The starting design was an antibody Fv, a heavy chain (HC) paired with a light chain (LC), set against a largely helical face of Selenoprotein F from Brassicaceae. Every structure and every effect on binding described here came from computation, and none was measured.

The target sequence, possibly a single domain of the protein: MKCCADDSEDSMSKITYSGAILEVCMRKLVFYPEIVGFIEEEKEKFPSVKVQYIFNSPPKLIMLDEDGEQKETIRIDNWKREHLLQYMREKVKPTSAS

The starting design, numbered sequentially along each chain: VH: QVQLVQSGAEVKKPGSSVKVSCKASGGTFKKGSTSWVRQAPGQGLEWMGGIYLAADFTNYAQKFQGRVTITADESTSTAYMELSSLRSEDTAVYYCARKESFFNPLAFWGQGTLVTVSS VL: DIVMTQSPDSLAVSLGERATINCKSSQSLLDFFKTKNYLAWYQQKPGQPPKLLIYWADKRESGVPDRFSGSGSGTDFTLTISSLQAEDVAVYYCQQDLLFPYTFGQGTKVEIK

The two are predicted to dock like this:
Amino acid sequence: MKCCADDSEDSMSKITYSGAILEVCMRKLVFYPEIVGFIEEEKEKFPSVKVQYIFNSPPKLIMLDEDGEQKETIRIDNWKREHLLQYMREKVKPTSAS
Amino acid sequence: QVQLVQSGAEVKKPGSSVKVSCKASGGTFKKGSTSWVRQAPGQGLEWMGGIYLAADFTNYAQKFQGRVTITADESTSTAYMELSSLRSEDTAVYYCARKESFFNPLAFWGQGTLVTVSS
Amino acid sequence: DIVMTQSPDSLAVSLGERATINCKSSQSLLDFFKTKNYLAWYQQKPGQPPKLLIYWADKRESGVPDRFSGSGSGTDFTLTISSLQAEDVAVYYCQQDLLFPYTFGQGTKVEIK
């Protein structure tokens, strides 16, 4: 494949996003304590991450580019709070407030 | 220690609205939730709804859907409950109560606000 | 909605004797991991707000006397006052906070015989 001649999996791992949608079912929050812990304690650090409540939706991250287009969707059903926090630190661009 | 102080008693006419405030001190207002629970004279406790600021959602018991609005002002650490189209059956003591986090109980209660609906 | 049913509606107990209040939920209050029951017990005296006694079915809130204990799991729960004191005269409510809307039992009035 000529399109893979100089590809590196490491270059894809450096992708950052301008924001994300954390999508979850409101009635099922009780079953995802790690995600609730993130929403309550950590999400505030990431103003470009929005929580969206969709009926029967399994928990997922929808990563957005600067145009608001969905670039990646990740199921996070079994993610630990620390993993979710670390992923956001590494993958979500800081706000440009200053 | 979390303390909740509610606005004073109100006398209202049928068909009007009432808005009760609940000011929190101590703890972290954005974390956890504020619920509103009412108690008619001689009756039990009835959950009306609640607001979770960190999670950016509000939920209402079906009985009150369309008549109750629950809001909060993070800058003043104050939650509000507004009940519209009042009837005599809405005469009750209205309590605010707080959870410190989603899985914790409603551990902190305001002193209650008596709302009397009479002609 | 999860219906919470208490029994009895009222209870008269001699000072120093055991008081037992039952609460039944219309569905299990045990979380998915089967580690916690989202059931609380409240005490309410006339003219006062409810006071939390027990949470997660069997955990005593700070400052609550040792004579208060909670037990049970799933759909069947019990509040026990091992040695009734005069200041325990009140109405007691069970409450679930597993699913919205949160719901309370109808209350149990405890009196001195």
């Amino acid at each position: 494949m000529k399109c893979c001649a100089d590809d590196s999996e490491d270059s894809m791992s450096k992708i950052t996003y301008s924001g994300a949608i954390l999508e979850v079912c409101m009635r099922k929050l009780v079953f995802y304590p790690e995600i609730v812990g993130f929403i309550e304690e950590e999400k505030e650090k990431f103003p470009s991450v929005k929580v969206q409540y969709i009926f029967n939706s399994p928990p997922k991250l929808i990563m957005l580019d600067e145009d608001g287009e969905q670039k990646e969707t990740i199921r996070i059903d079994n993610w630990k709070r620390e993993h979710l926090l670390q992923y956001m630190r590494e993958k979500v661009k800081p706000t440009s407030a200053s | 220690q979390v303390q909740l102080v509610q606005s004073g008693a109100e006398v209202k006419k049928p068909g009007s609205s009432v808005k009760v405030s609940c000011k929190a001190s101590g703890g972290t207002f954005k974390k956890g939730s504020t619920s509103w629970v009412r108690q008619a004279p001689g009756q039990g406790l009835e959950w009306m709804g609640g607001i979770y600021l960190a999670a950016d959602f509000t939920n209402y018991a079906q009985k009150f859907q369309g008549r109750v609005t629950i809001t909060a002002d993070e800058s003043t650490s104050t939650a509000y409950m507004e009940l519209s189209s009042l009837r005599s059956e809405d005469t009750a003591v209205y309590y605010c109560a707080r959870k410190e986090s989603f899985f914790n109980p409603l551990a902190f209660w305001g002193q209650g606000t008596l709302v009397t609906v009479s002609s | 909605d999860i219906v919470m049913t208490q029994s009895p509606d009222s209870l008269a107990v001699s000072l120093g004797e055991r008081a037992t209040i039952n609460c039944k939920s219309s569905q299990s209050l045990l979380d998915f991991f089967k580690t916690k029951n989202y059931l609380a017990w409240y005490q309410q005296k006339p003219g006062q707000p409810p006071k939390l006694l027990i949470y997660w079915a069997d955990k005593r809130e700070s400052g609550v006397p040792d004579r208060f204990s909670g037990s049970g799991s799933g759909t069947d729960f019990t509040l026990t006052i091992s040695s009734l004191q005069a200041e325990d005269v009140a109405v007691y409510y069970c409450q679930q906070d597993l699913l919205f809307p949160y719901t309370f039992g109808q209350g149990t009035k405890v009196e001195i015989k």

HC Phe102 and Phe103 covered a hydrophobic patch formed by the target's Leu29, Val30, Pro33 and Val36. HC Lys30 and Lys31 made salt bridges to target Glu44 and Glu41. HC Phe57 rested against target Met26 and Tyr53, and a backbone hydrogen bond tied HC Ala55 to that tyrosine. LC Phe32, Phe33 and Leu98 met target Phe31, Pro33 and Val30, respectively.

The first step combined HC Ala54Trp with LC Phe32Leu and Phe100Gln, and was computed to be neutral. The tryptophan reached target Val36, Ile39 and Glu40, where alanine had only grazed the latter two. The leucine kept the contact with target Phe31, and the glutamine brushed Met26 and Arg27. The added contact brought no net gain, so the starting design remained the running best.

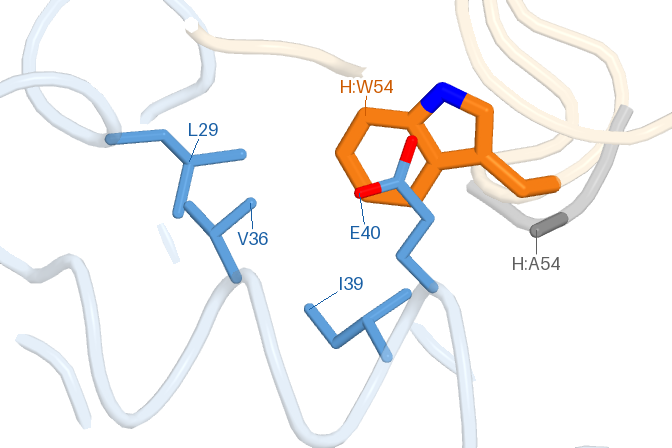
HC Ala54Trp beside target Val36, Ile39 and Glu40, with the old side chain gray, the new one orange and the target's residues blue. Dashes in these pictures mark polar contacts in a single prediction; only those that persist from model to model count as bonds in the text.

Next came HC Lys31Tyr, Ala55Trp and Asn59Met, together computed to be unfavorable. The variant had no reliable placement, so its contacts could not be read. Tyrosine could not replace the lysine's salt bridge to target Glu41, and tryptophan may have crowded Tyr53, but neither cause was isolated.

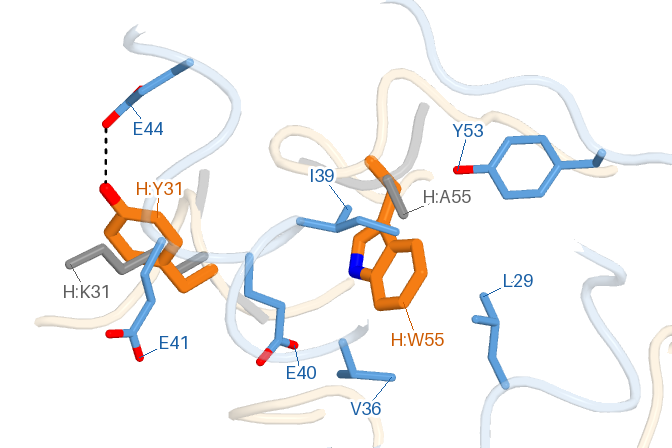
HC Ala55Trp and Lys31Tyr with target Glu40, Glu41 and Tyr53.

HC Lys30Arg with Tyr52Trp was computed to be favorable and became the running best. The arginine kept the salt bridge to target Glu44 and also lay against that residue, despite approaching the positive Lys43. The tryptophan leaned on target Glu40, where tyrosine had made no lasting contact. HC Asp56 also gained a salt bridge to target Lys43 and a hydrogen bond to the Val51 backbone. Either swap, or both, could have been responsible.

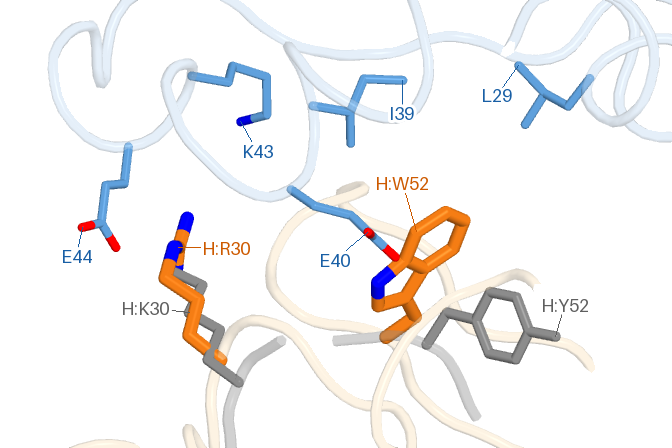
HC Tyr52Trp and Lys30Arg near target Glu40, Lys43 and Glu44.

A single swap followed, HC Phe57Tyr, which was computed to be favorable and was carried forward. The ring still lay against target Met26 and Tyr53, with no hydrogen bond seen for its hydroxyl. HC Trp52 now also reached target Met26, Leu29 and Val36, while HC Asp56 lost its two new bonds. The benefit may have come from better seating of this loop on the hydrophobic surface.

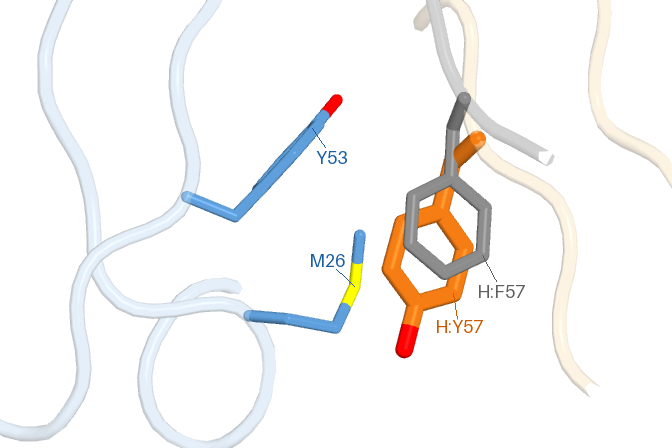
HC Phe57Tyr with target Met26 and Tyr53.

For HC Lys31Tyr and Ala55Ser with LC Phe100Asn, the computed effect was strongly unfavorable. No dependable pose emerged. The step removed the charge facing target Glu41 and the LC ring that by now lay on target Met26, and either loss could have mattered.

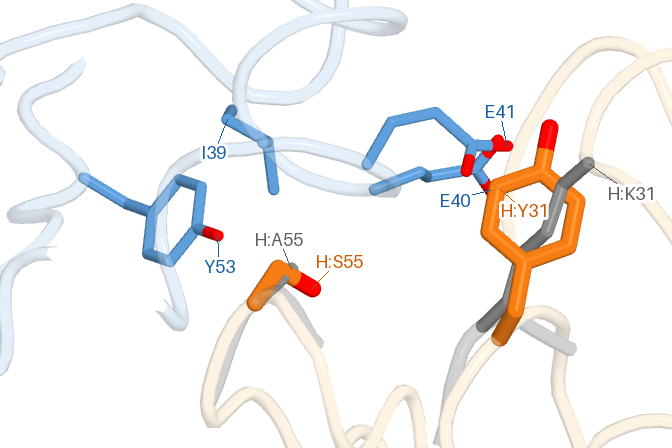
HC Lys31Tyr and Ala55Ser, overlaid on the earlier design's pose, with target Glu40, Glu41 and Tyr53.

Pairing HC Ala54Asn with Ala55Glu was computed to be highly unfavorable, and the model could not settle on a placement. The first alanine had skimmed target Ile39, Glu40 and Lys43, and the second had made the backbone bond to Tyr53. A new negative charge near the target's glutamates was a plausible liability.

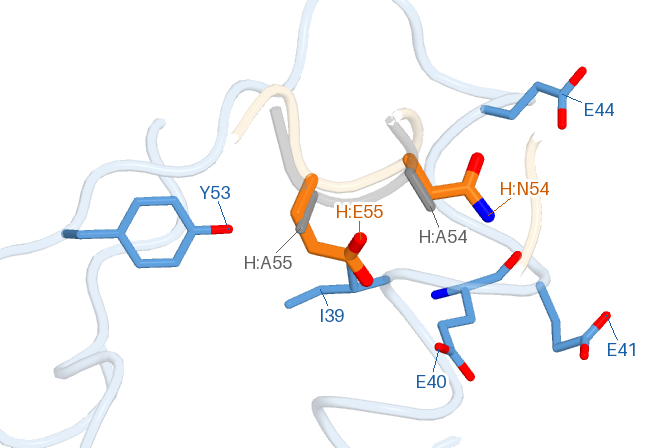
HC Ala55Glu and Ala54Asn, overlaid on the earlier design's pose, with target Glu40, Glu44 and Tyr53.

HC Ala54Ile with LC Asp31Leu made no appreciable computed difference and was not kept. The isoleucine pressed against target Glu40 and Glu44, and the leucine sat on Phe31 where the aspartate had met Val30. However, HC Lys31 stopped packing against target Glu40 and Glu41, and HC Trp52 left Leu29, so gains and losses may have cancelled.

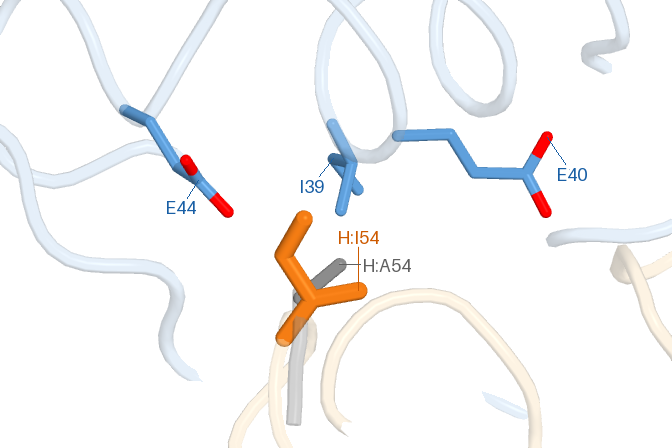
HC Ala54Ile beside target Ile39, Glu40 and Glu44.

On its own, LC Phe32Leu was computed to be neutral. Leucine fitted against target Phe31, which the phenylalanine now only brushed, suggesting that this position did not need a ring. The running best stood.

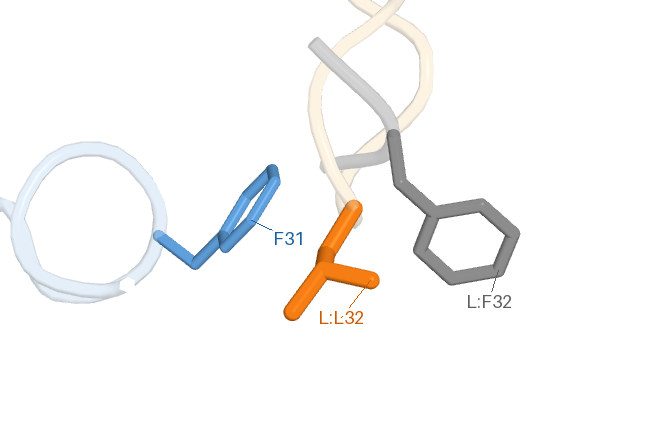
LC Phe32Leu with target Phe31.

The step joining HC Lys31Phe to LC Phe100Pro was computed to be very unfavorable. The new phenylalanine still lay against target Glu40 and Glu41 but could form no salt bridge, and the proline lost the contact with Met26. New hydrogen bonds from HC Gly32 and Ser101 to target Glu40 apparently did not compensate.

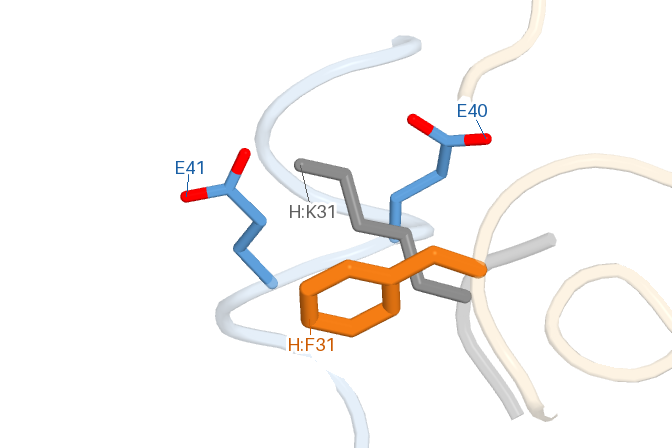
HC Lys31Phe beside target Glu40 and Glu41.

With HC Trp52Tyr and Phe103Met, the computed result was sharply unfavorable, and no trustworthy pose remained. The tryptophan had spanned target Met26, Leu29 and Val36 and hydrogen-bonded to Glu40, while the phenylalanine had covered Val30, Pro33 and Val36. Shrinking one ring and removing the other probably left too little cover for the patch.

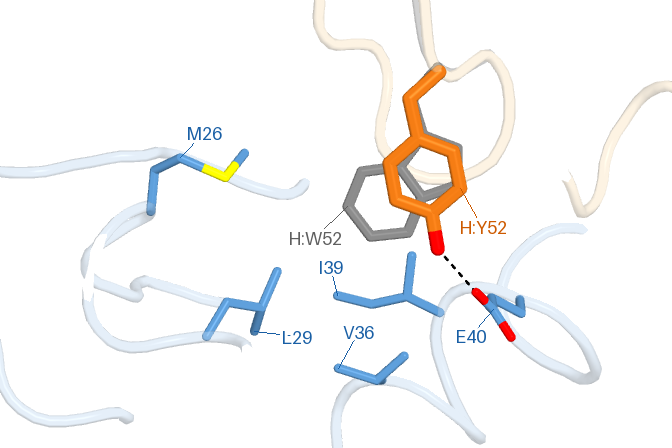
HC Trp52Tyr with target Met26, Leu29, Val36 and Glu40.

HC Ala55Gln plus LC Phe100Val was computed to be strongly unfavorable, leaving the placement uncertain. A longer side chain might have disturbed the backbone bond to target Tyr53, or valine might have fallen short of Met26. Every variant that replaced HC Ala55 had fared worse, though always with other swaps present.

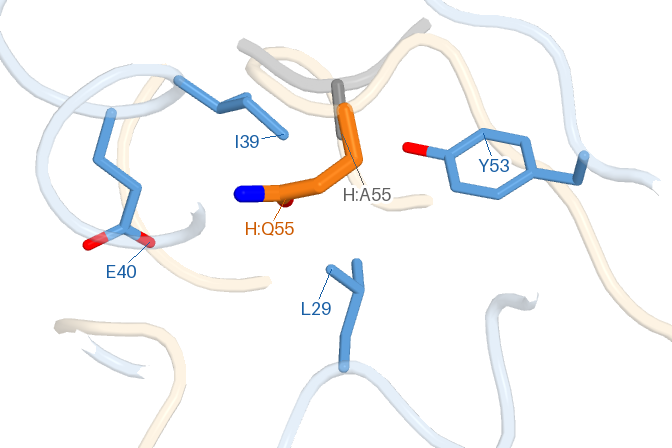
HC Ala55Gln near target Ile39, Glu40 and Tyr53.

Then came HC Phe102Ile alone, computed to be unfavorable by a wide margin. The phenylalanine had lain across target Leu29, Val30 and Val36, with a backbone hydrogen bond to Glu40. The variant could not be placed with confidence. Since isoleucine is also hydrophobic, the site seemed to need the ring's reach and flat shape.

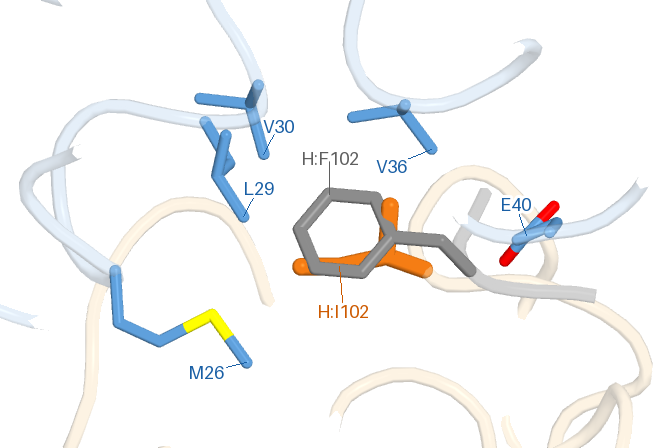
HC Phe102Ile among target Leu29, Val30, Val36 and Glu40.

Combining HC Ser101Gly and Phe103Tyr was computed to change little, and the pair was set aside. Glycine, like serine, scarcely met target Glu40. The tyrosine preserved the ring's contacts with target Val30, Pro33 and Val36 and added a hydrogen bond to the Val30 backbone, while HC Trp52 lost its bond to Glu40.

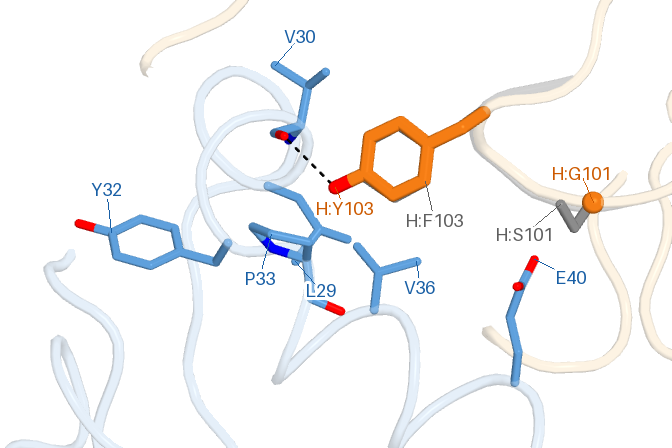
HC Phe103Tyr and Ser101Gly with target Val30, Pro33, Val36 and Glu40.

Swapping in HC Ala54Met and Tyr57Lys was computed to be heavily unfavorable, with no credible pose. Large residues at HC position 54 had been tolerated before, so suspicion fell on the lysine, a flexible, charged substitute for the ring on target Met26 and Tyr53.

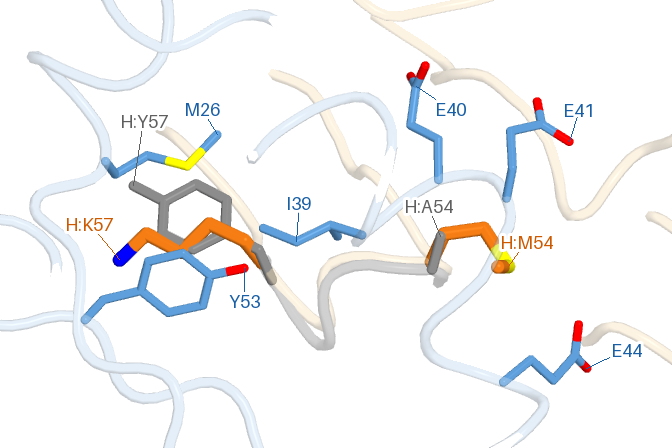
HC Ala54Met and Tyr57Lys with target Met26, Ile39, Glu40 and Tyr53.

HC Lys31Arg with LC Phe32Leu was computed to be favorable, giving a new running best. The arginine retained the salt bridge to target Glu41 and lay against Glu40. The leucine made no lasting contact, LC Lys34 reached target Pro33, and HC Trp52 lost its hydrogen bond to Glu40. Because the leucine alone had been neutral, arginine was the likelier contributor, perhaps because its broad charged group suited the adjacent glutamates.

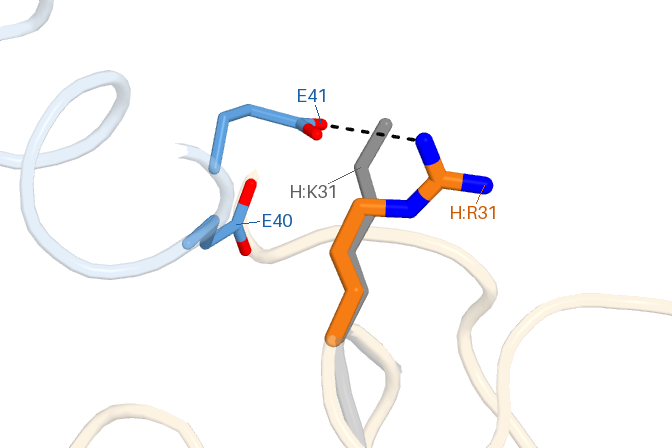
HC Lys31Arg beside target Glu40 and Glu41.

Three LC swaps, Leu30Ala, Asp31Asn and Leu98Val, were together computed to be favorable and were kept. The alanine grazed target Phe31, which the leucine had not steadily reached. The asparagine touched target Val30 and Phe31 more lightly than the aspartate had, and the valine stayed on Val30. HC Trp52 regained its bond to target Glu40, but several packing contacts disappeared, so the contacts offered no clear explanation.

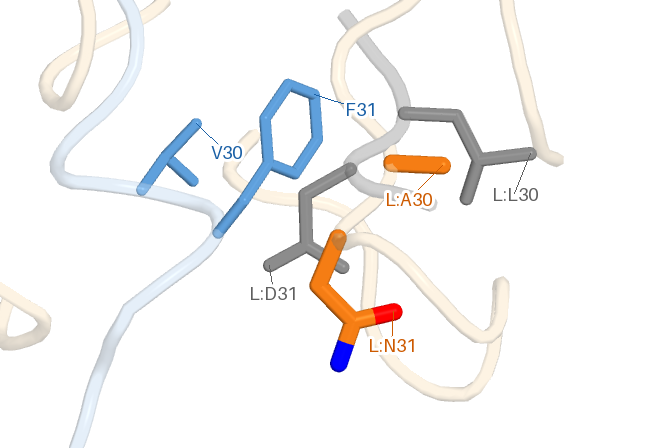
LC Asp31Asn and Leu30Ala near target Val30 and Phe31.

That design was the overall best, with a confidently modelled interface and far better predicted binding than the start. It carried HC Lys30Arg, Lys31Arg, Tyr52Trp and Phe57Tyr, along with LC Leu30Ala, Asp31Asn, Phe32Leu and Leu98Val.

Its sequence: VH: QVQLVQSGAEVKKPGSSVKVSCKASGGTFRRGSTSWVRQAPGQGLEWMGGIWLAADYTNYAQKFQGRVTITADESTSTAYMELSSLRSEDTAVYYCARKESFFNPLAFWGQGTLVTVSS VL: DIVMTQSPDSLAVSLGERATINCKSSQSLANLFKTKNYLAWYQQKPGQPPKLLIYWADKRESGVPDRFSGSGSGTDFTLTISSLQAEDVAVYYCQQDVLFPYTFGQGTKVEIK

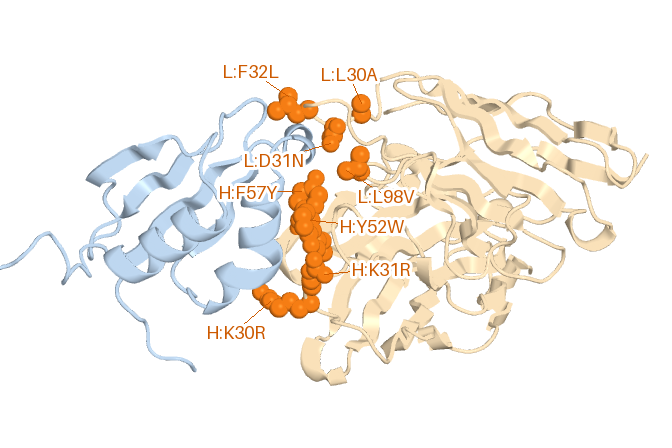
The whole final complex, with the target pale blue, the binder pale orange and side chains differing from the start as orange spheres.

Against this target, the predictions favored aromatic rings over the hydrophobic patch and positive charges along its acidic edge. The patch from target Leu29 to Val36 was best served by phenylalanine at HC 102, phenylalanine or tyrosine at HC 103, and tryptophan at HC 52, which also hydrogen-bonded to Glu40. Target Met26 and Tyr53 suited tyrosine at HC 57, with alanine retained at HC 55 and phenylalanine at LC 100. Arginines at HC 30 and 31 paired with target Glu44 and with Glu40 and Glu41, while modest hydrophobic residues at LC 32 and 98 sufficed for Phe31 and Val30.

Extra bulk at HC 54 brought no predicted gain. The predictions argued most directly against replacing the ring at HC 102 with a branched side chain. On the evidence of combined swaps, they also argued against removing the charge at HC 31, enlarging HC Ala55, or giving up the rings at HC 57 and 103.